The target was the DM2 domain-containing protein from Marchantiales.

Target sequence: MVLPAVKAAAAAAAKAAKKAAPKVPKAPGAVGSHGLTKAFTVSPALKKFVGTAEISRTETMKKLWAYIKDKNLQDPMAKREIVCDETLKQLFPEKERINFLEIPRLLSAHFPKKGQS

Starting nanobody, numbered sequentially along the chain: QVQLVESGGGLVQAGGSLRLSCAASGSILDAYLMGWYRQAPGKQRELVAAIVMEGFTNYADSVKGRFTISRDNAKNTVYLQMNSLKPGDTAVYYCNLLILEGDRYRNYWGQGTQVTVSS

Co-folded model of the target and the binder:
């Protein structure tokens, strides 16, 4: 059975969770669906990486890619691959290297499973 | 619920060019990945070109230097300019959008457009 490029791409987005309701405190950037997303309480590992206990998936992804670029972690001979440094290994402990298609799935493990479809 | 509609495929002689378009029914500003996959008969679907986050582009080795991916955020459209086409580029080309909706990433696919390169 070919576990397909579709599964790799689909695995990056396979988790079907609905957004949770906004919390009582008004978050910077305002709640909405047009480019702003709700902040969630994240895993201890992600909290250490982003520096805050609550952060949105969108902002987390931005911070992760900023880190990857700043530290030059993409393999220049295989730019789909990110070579995890010690910091990223704290986020992804069983991974020496990750494919950029996996990143949404790997980050989702650090967020609550809410709003399942 | 994003719908993706590809256009621009067709029959072209080797050495020719085609430009594929993929119009999305909603905003693509928060996409993690916008890309093109292709699938030739009897082969697995493969990622051909992608724009990831901060505008980082990636291409399959077989198309580097010949294909260019781009996007127009105002039109919510992704393009694939295909130059110097070869018979080996013959495939159904699928637009792909991996985008955050609510609290999860969703993968959207177009219906596919046939590209046939005759020798």
């Amino acid at each position: 059975m070919v576990l397909p490029a579709v599964k790799a791409a689909a695995a990056a987005a396979a988790k079907a969770a609905k957004k949770a309701a906004p919390k009582v405190p008004k978050a910077p950037g305002a709640v909405g669906s047009h480019g702003l997303t709700k902040a969630f309480t994240v895993s201890p590992a992600l909290k250490k990486f982003v520096g805050t206990a609550e952060i949105s998936r969108t902002e987390t992804m931005k911070k992760l890619w900023a880190y990857i670029k700043d530290k030059n972690l993409q393999d220049p001979m295989a730019k789909r691959e990110i070579v995890c440094d010690e910091t990223l290994k704290q986020l992804f402990p069983e991974k020496e290297r990750i494919n950029f298609l996996e990143i949404p799935r790997l980050l989702s493990a650090h967020f609550p499973k809410k709003g399942q479809s | 619920q994003v719908q993706l509609v590809e256009s621009g495929g067709g029959l072209v002689q080797a050495g020719g060019s085609l430009r594929l378009s993929c119009a999305a029914s909603g905003s693509i500003l928060d996409a993690y990945l916008m890309g093109w996959y292709r699938q030739a008969p009897g082969k697995q679907r493969e990622l051909v070109a992608a724009i990831v986050m901060e505008g980082f582009t990636n291409y399959a080795d077989s198309v580097k230097g010949r294909f260019t991916i781009s996007r127009d955020n105002a039109k919510n459209t992704v393009y694939l300019q295909m130059n110097s086409l070869k018979p080996g580029d013959t495939a159904v080309y699928y637009c792909n959008l991996l985008i955050l909706e609510g609290d999860r990433y969703r993968n959207y696919w177009g219906q596919g457009t046939q590209v046939t390169v005759s020798s």

All structures and binding effects described here were computed, and only experiments could confirm them.

## Variant 1: positions 30 and 54

The replacements p.Asp30Gly in CDR1 and p.Glu54Met in CDR2 gave a better predicted binder. Glu54 had made no lasting contact, whereas Met54 packed against the target's helical Trp65 and Ala66 and formed a backbone hydrogen bond to its Lys69. Position 30 only grazed the target before and after. As the pose shifted, binder Phe56 left target Phe100 for Lys69. Methionine's flexible, nonpolar chain plausibly suited this helix, although neither replacement was tested alone. Both were carried forward.

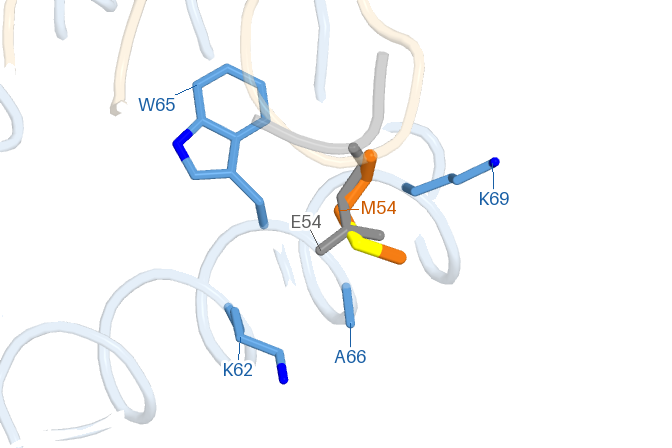
The p.Glu54Met replacement near target Trp65, Ala66 and Lys69, with the old binder laid onto the new pose (old side chain gray, new orange, target blue). Here and below, any dashes link polar atoms that lie close in one sampled model; only those that persist from model to model count as bonds in the text.

## Variant 2: positions 53 and 54

Combining p.Met53Phe and p.Met54Gly in CDR2 had a roughly neutral predicted effect. Phe53 kept the contacts with target Met61 and Trp65 and added Lys62, while Gly54 lost those of the methionine. In the shifted pose, binder Phe56 returned to target Phe100, but Leu33 and Val52 each lost a contact. Gains and losses may have canceled, and the pair was not adopted.

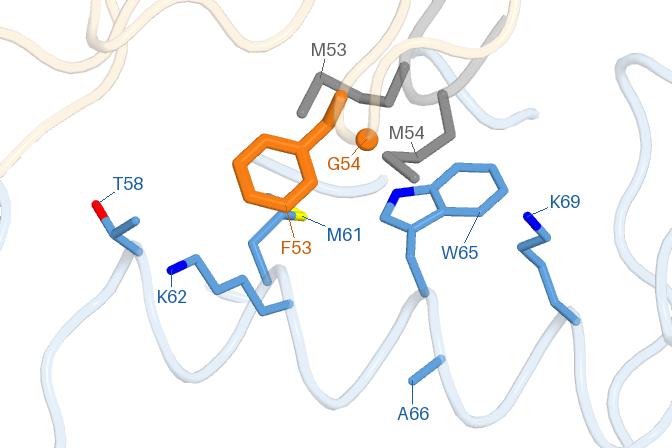
The p.Met53Phe and p.Met54Gly replacements beside target Met61, Lys62, Trp65 and Ala66.

## Variant 3: positions 27 and 30

With p.Ser27Asp and p.Gly30Ile in CDR1, the nanobody was a far poorer predicted binder. It could not be placed reliably on the target. Ser27 had made no lasting contact and Gly30 had only brushed target Leu36, so lost contacts did not explain the result.

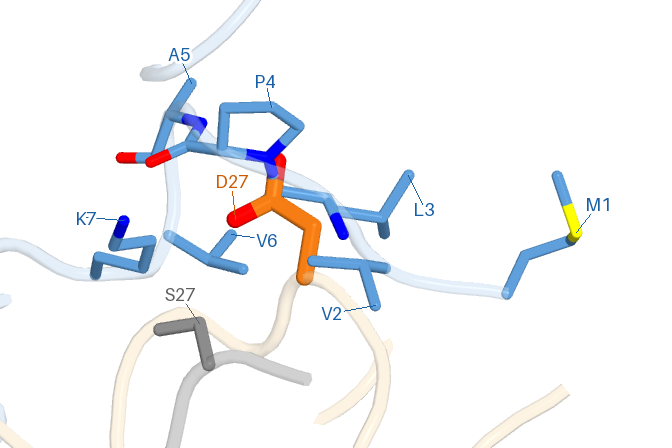
The p.Ser27Asp replacement, laid onto the earlier pose, near target residues Met1 to Lys7.

## Variant 4: positions 27 and 28

The predicted effect of p.Ser27Val with p.Ile28Leu was strongly negative. No dependable binding arrangement emerged, although neither original residue had steadily touched the target. These positions may have helped to shape CDR1, but the contacts offered no explanation.

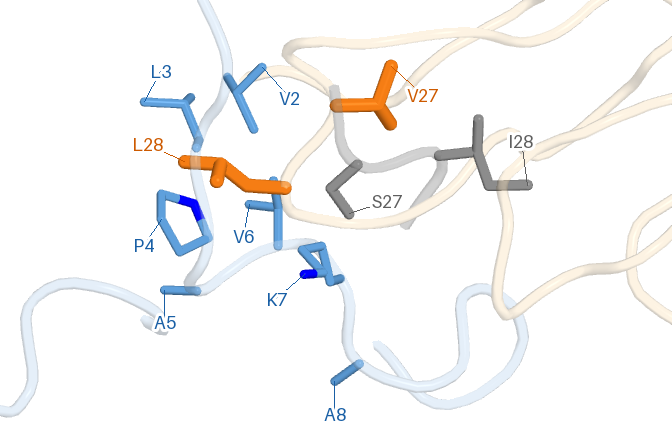
The p.Ser27Val and p.Ile28Leu replacements, laid onto the earlier pose, near target residues Val2 to Ala8.

## Variant 5: position 32

On its own, p.Tyr32Phe in CDR1 was expected to hurt binding greatly. Tyr32 had packed among target Met61, Trp65, Phe100 and Pro104 and hydrogen-bonded to the Phe100 backbone. With phenylalanine, the model found no convincing pose. Since the two residues differ only by a hydroxyl group, that group probably anchored the ring by satisfying a polar partner within a largely nonpolar site.

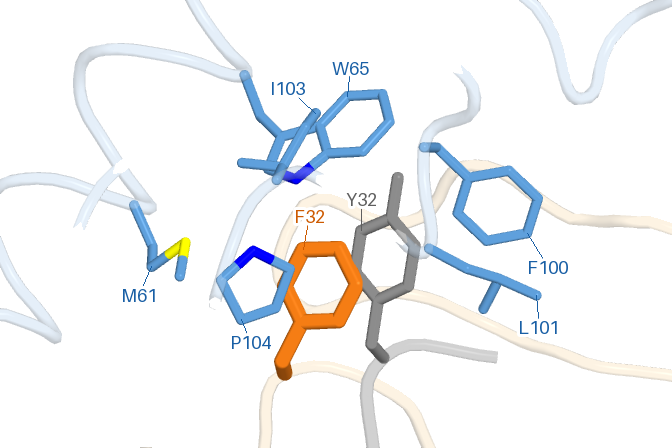
The p.Tyr32Phe replacement among target Met61, Trp65, Phe100 and Pro104.

## Variant 6: positions 102 and 105

The CDR3 pair p.Gly102Gln and p.Tyr105Met produced a much poorer predicted binder. Tyr105 had lain against both Met61 and Pro104 of the target, but in the altered pose Met105 reached only Met61. Gln102 lost the glycine's faint contact with target Gly35. Either the missing ring or reduced loop flexibility could have been responsible.

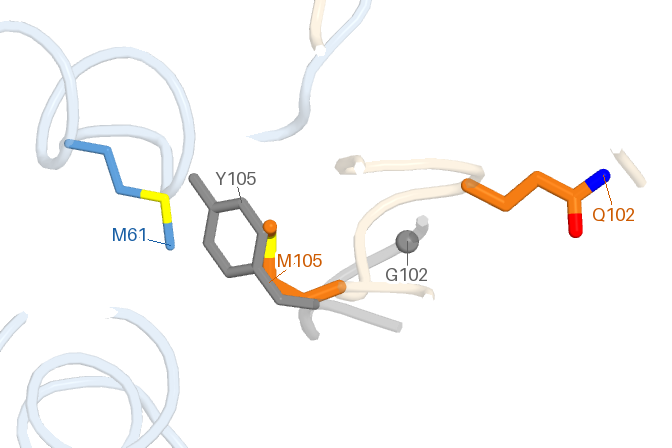
The p.Tyr105Met and p.Gly102Gln replacements with target Met61, the old binder laid onto the new pose.

## Variant 7: positions 33 and 56

Together, p.Leu33Phe in CDR1 and p.Phe56Leu in CDR2 were expected neither to help nor to hurt appreciably. Phe33 stayed on target Phe100 and added Leu101, while Leu56 kept target Trp65 and Lys69 but lost Gln74. The pose moved, bringing binder Leu98 onto target Pro104 and pulling Met54 off the helix. This apparent trade left the best design so far unchanged.

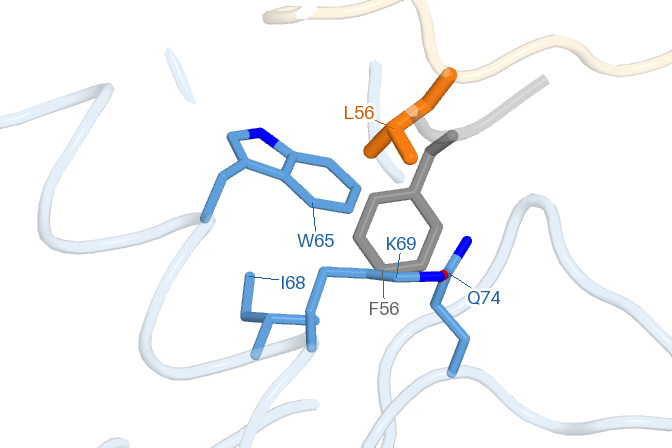
The p.Phe56Leu replacement beside target Trp65, Ile68, Lys69 and Gln74.

## Variant 8: positions 56, 58 and 105

The combination of p.Phe56Tyr, p.Asn58Tyr and p.Tyr105Ser had a negative predicted effect. Tyr56 gained a hydrogen bond to target Gln74 but left Lys69, and Tyr58 added target Lys79 to the asparagine's contacts. Ser105, however, was too small to retain the packing on target Met61 and Pro104. The shifted pose also cost the backbone hydrogen bonds of binder Leu47 and Met54 and brought binder Lys64 near the like-charged target Lys79. These drawbacks may have outweighed the gains.

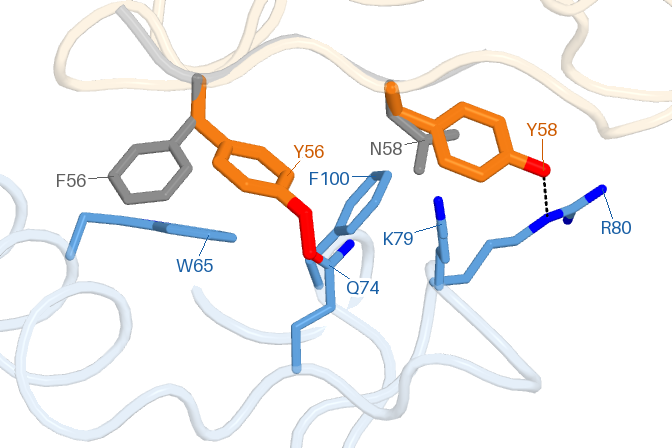
The p.Phe56Tyr and p.Asn58Tyr replacements near target Trp65, Gln74, Lys79, Arg80 and Phe100, the old binder laid onto the new pose.

## Variant 9: position 98

The single CDR3 replacement p.Leu98Tyr was expected to help binding. Leu98 had only skimmed target Pro104, whereas Tyr98 packed against it as the pose adjusted. Aromatic faces sit well on proline rings, and the longer side chain probably closed a gap. This variant became the best design so far.

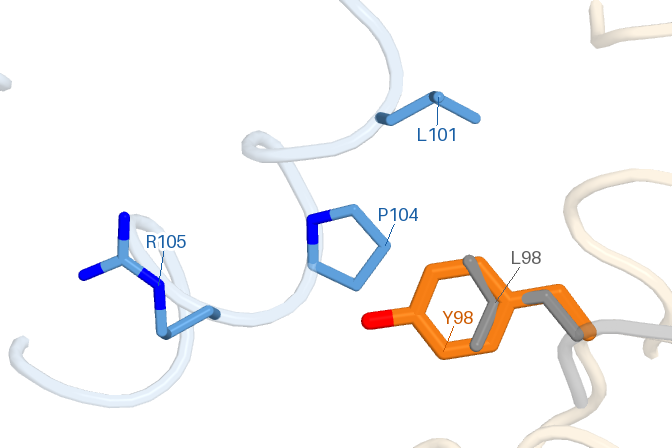
The p.Leu98Tyr replacement near target Leu101, Pro104 and Arg105, the old binder laid onto the new pose.

## Variant 10: positions 30, 52 and 105

Introducing p.Gly30Ser, p.Val52Ile and p.Tyr105Ile made a far poorer predicted binder. Its position on the target was uncertain. Val52 had rested against target Trp65 and Phe100, where an extra carbon might not have fitted, and Ile105 lacked the ring that had covered target Met61 and Pro104. The three effects could not be separated.

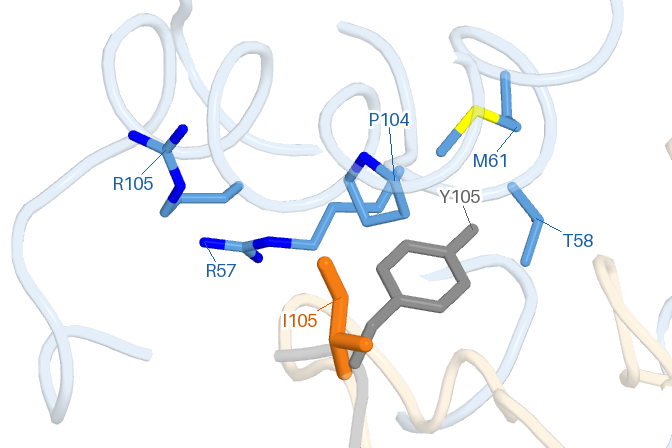
The p.Tyr105Ile replacement, laid onto the earlier pose, near target Arg57, Met61 and Pro104.

## Variant 11: positions 51, 52 and 98

For p.Ile51Phe, p.Val52Trp and p.Tyr98Val together, the predicted effect was severely negative. No reliable complex was obtained. Tryptophan may have crowded the space that Val52 had occupied against target Trp65 and Phe100, while Val98 probably could not reach target Pro104. Ile51 had made no lasting contact, so its replacement might have acted through the nanobody's own structure.

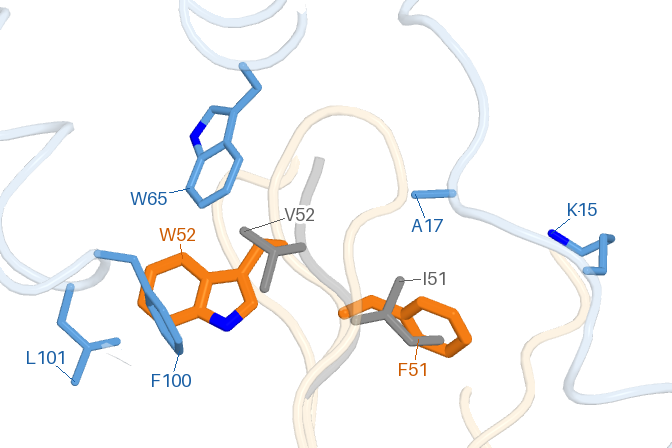
The p.Val52Trp and p.Ile51Phe replacements, laid onto the earlier pose, with target Trp65, Phe100 and Leu101.

## Variant 12: position 29

The CDR1 replacement p.Leu29Ser left predicted binding essentially unchanged. Leu29 had packed on target Lys23, whereas Ser29 just brushed target Leu36 in a shifted pose. The leucine's contact therefore seemed dispensable, but the serine offered no advantage and was not kept.

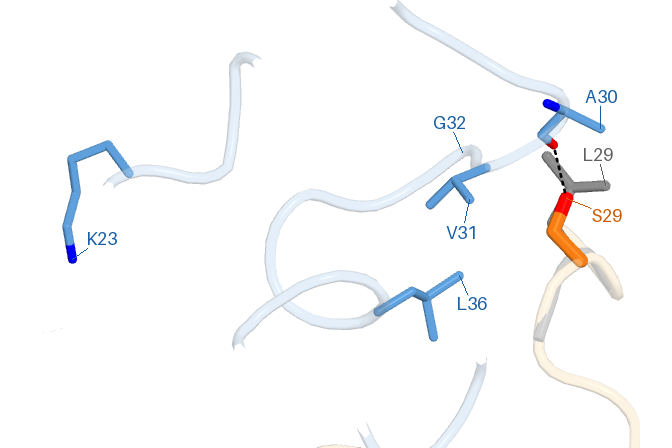
The p.Leu29Ser replacement near target Lys23 and Leu36.

## Variant 13: position 33

By itself, p.Leu33Gly yielded a much poorer predicted binder. Leu33 had packed on target Phe100, and glycine made no lasting contact. The pose changed so that binder Ala50 met Phe100 and Met54 packed on target Lys69, without making up the loss. Since phenylalanine had been tolerated here in variant 7, the position seemed to need nonpolar bulk more than leucine specifically.

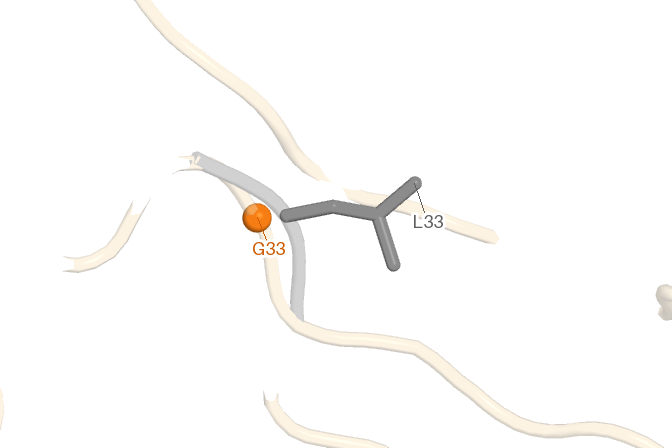
The p.Leu33Gly replacement, the old binder laid onto the new pose, with no target residue close enough to draw.

## Variant 14: positions 54, 58 and 98

The set p.Met54Gly, p.Asn58Ile and p.Tyr98Leu was expected to hurt binding. Gly54 gave up the contacts with target Trp65, Ala66 and Lys69, and Leu98 scarcely reached target Pro104. Ile58 still packed on target Arg80 and Phe100, but both position 58 and framework Leu47 lost their hydrogen bonds to Arg80. Reversing the gain of variant 9 probably contributed.

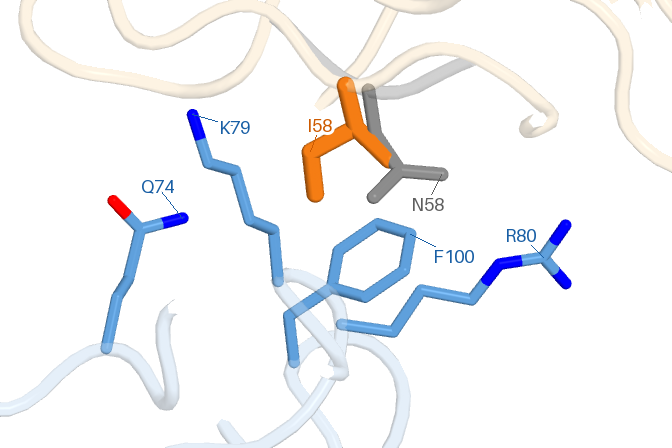
The p.Asn58Ile replacement near target Lys79, Arg80 and Phe100.

## Variant 15: positions 98, 102 and 105

Three CDR3 replacements, p.Tyr98Ile, p.Gly102His and p.Tyr105Lys, had a strongly negative predicted effect. The model could not settle on a pose. Both tyrosines that had packed on target Pro104 were gone, and Lys105 may also have been repelled by target Arg57 or Arg105. The part played by His102 was unknown.

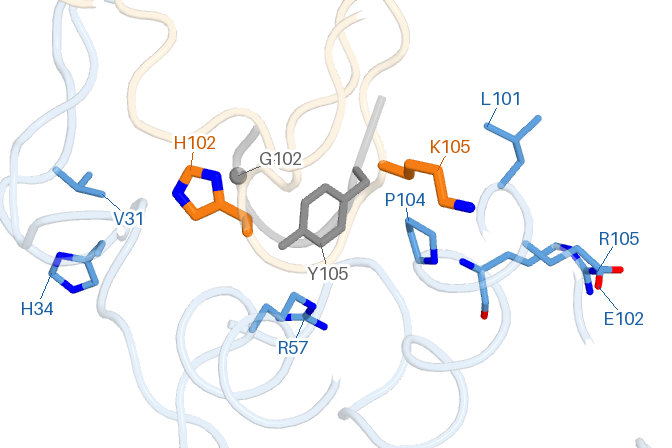
The p.Tyr105Lys and p.Gly102His replacements, laid onto the earlier pose, near target His34, Arg57, Pro104 and Arg105.

## Variant 16: positions 58, 101 and 107

The variant carrying p.Asn58Phe, p.Glu101Asp and p.Asn107His was a better predicted binder. Phe58 gave up the hydrogen bond to target Arg80 but packed on Lys79 as well as Arg80 and Phe100. With the change in pose, binder Phe56 gained target Ile68 and Leu47 left Arg80. Binder positions 101 and 107 had no steady contact before or after. A ring lying along the lysine and arginine side chains was thus the likeliest source of the gain, though it was not tested alone and Tyr58 had made similar contacts in the poorer variant 8. All three replacements were carried forward.

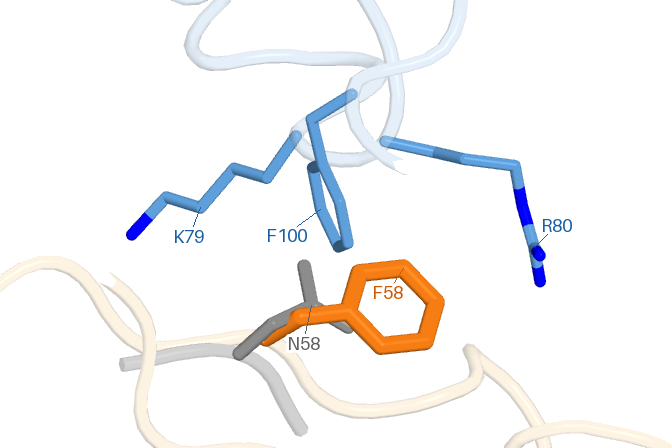
The p.Asn58Phe replacement beside target Lys79, Arg80 and Phe100.

## Variant 17: positions 30, 56 and 100

The predicted effect was negative when p.Gly30Leu, p.Phe56Val and p.Leu100His were combined. Leu30 added packing on target Ser33 and Leu36, but the smaller Val56 lost target Ile68 and Gln74. His100 hydrogen-bonded to target Arg57 while losing Thr58, and binder Asp103 lost its own backbone hydrogen bond to Arg57. New packing by binder Leu47, Phe58 and Ile99 in the shifted pose apparently did not compensate.

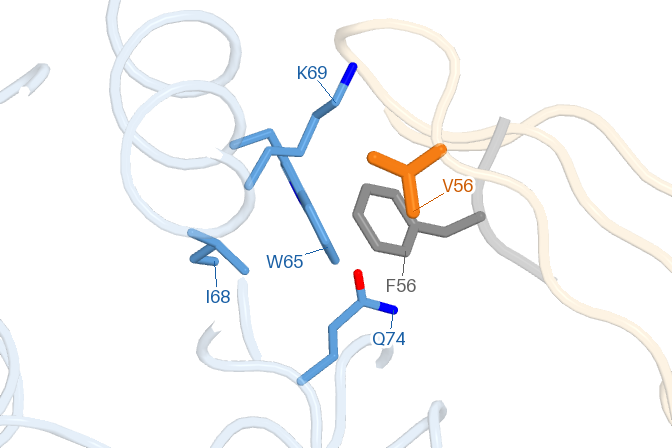
The p.Phe56Val replacement beside target Trp65, Ile68, Lys69 and Gln74.

## Variant 18: positions 32 and 98

Pairing p.Tyr32Asn with p.Tyr98Trp was expected to hurt binding badly. Tyr32 had by now hydrogen-bonded to both target Trp65 and the Phe100 backbone, whereas the short Asn32 made neither bond and only grazed the site. Trp98 kept target Pro104 and added Leu101. Given variant 5, the loss of Tyr32 was the more probable cause.

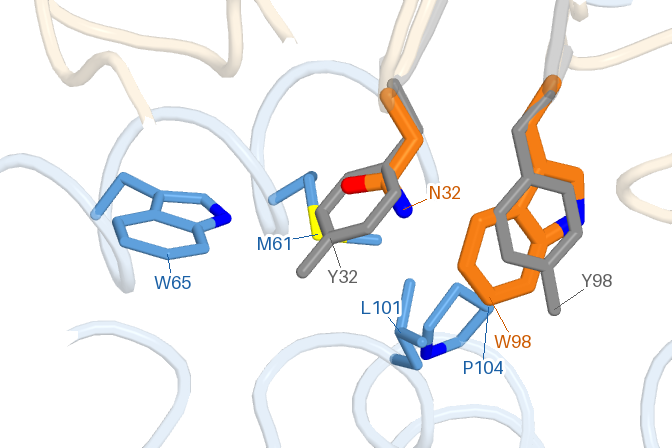
The p.Tyr32Asn and p.Tyr98Trp replacements near target Met61, Trp65, Leu101 and Pro104, the old binder laid onto the new pose.

## Variant 19: positions 54, 98 and 105

With p.Met54Glu, p.Tyr98Leu and p.Tyr105Trp, the design was a poorer predicted binder. Glu54 lost all the methionine's contacts with the target helix, although Leu98 still packed on target Pro104. Trp105 kept target Met61 and Pro104 and added Arg57. As the pose moved, binder Phe56 left target Ile68 and Phe58 left Lys79. The two reversions may have been responsible, so the value of Trp105 remained open.

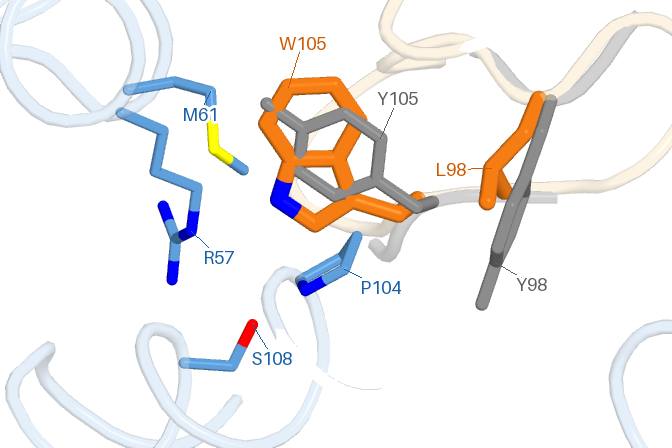
The p.Tyr105Trp and p.Tyr98Leu replacements near target Arg57, Met61 and Pro104, the old binder laid onto the new pose.

## The final design

Variant 16 was the best design overall, a far better predicted binder than the starting nanobody, with a confidently modelled interface. It carried p.Asp30Gly, p.Glu54Met, p.Asn58Phe, p.Leu98Tyr, p.Glu101Asp and p.Asn107His.

Final sequence: QVQLVESGGGLVQAGGSLRLSCAASGSILGAYLMGWYRQAPGKQRELVAAIVMMGFTFYADSVKGRFTISRDNAKNTVYLQMNSLKPGDTAVYYCNLYILDGDRYRHYWGQGTQVTVSS

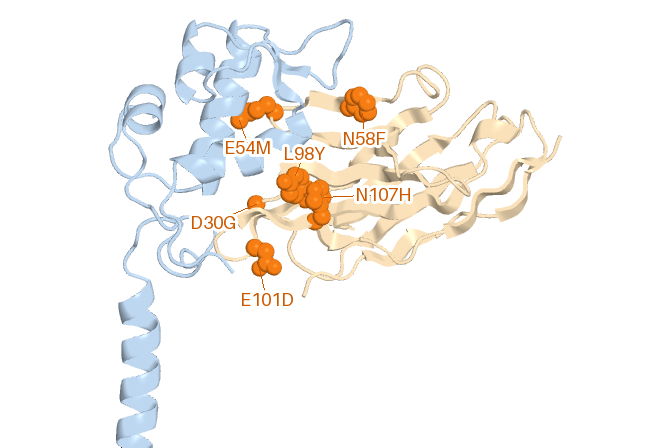
The final complex, with the target pale blue, the binder pale orange and the side chains that differ from the start shown as orange spheres.

## What the predictions favored

The predictions favored nonpolar and aromatic coverage of the target's Met61, Trp65, Phe100 and Pro104. Single replacements gave the firmest evidence: binder position 32 needed tyrosine with its hydroxyl, position 33 needed a substantial nonpolar side chain against target Phe100, and position 98 did better with tyrosine than leucine against target Pro104.

Combined replacements gave more tentative guidance. In CDR2, the favored design had a compact valine at 52, methionines at 53 and 54 along the Trp65 helix, and phenylalanines at 56 and 58 reaching target Ile68, Gln74, Lys79 and Arg80. In CDR3, binder Tyr105 spanned target Met61 and Pro104, while Leu100 and the backbone of Asp103 held target Arg57.

The changes to avoid were replacing binder Tyr32 and removing the side chain at 33. Every variant that enlarged Val52 or replaced Ser27, Gly30, Gly102 or Tyr105 in the best design so far was also a poorer predicted binder, although none of these changes was tested alone. New hydrogen bonds at the edge of the site brought no predicted gain when packing was lost elsewhere.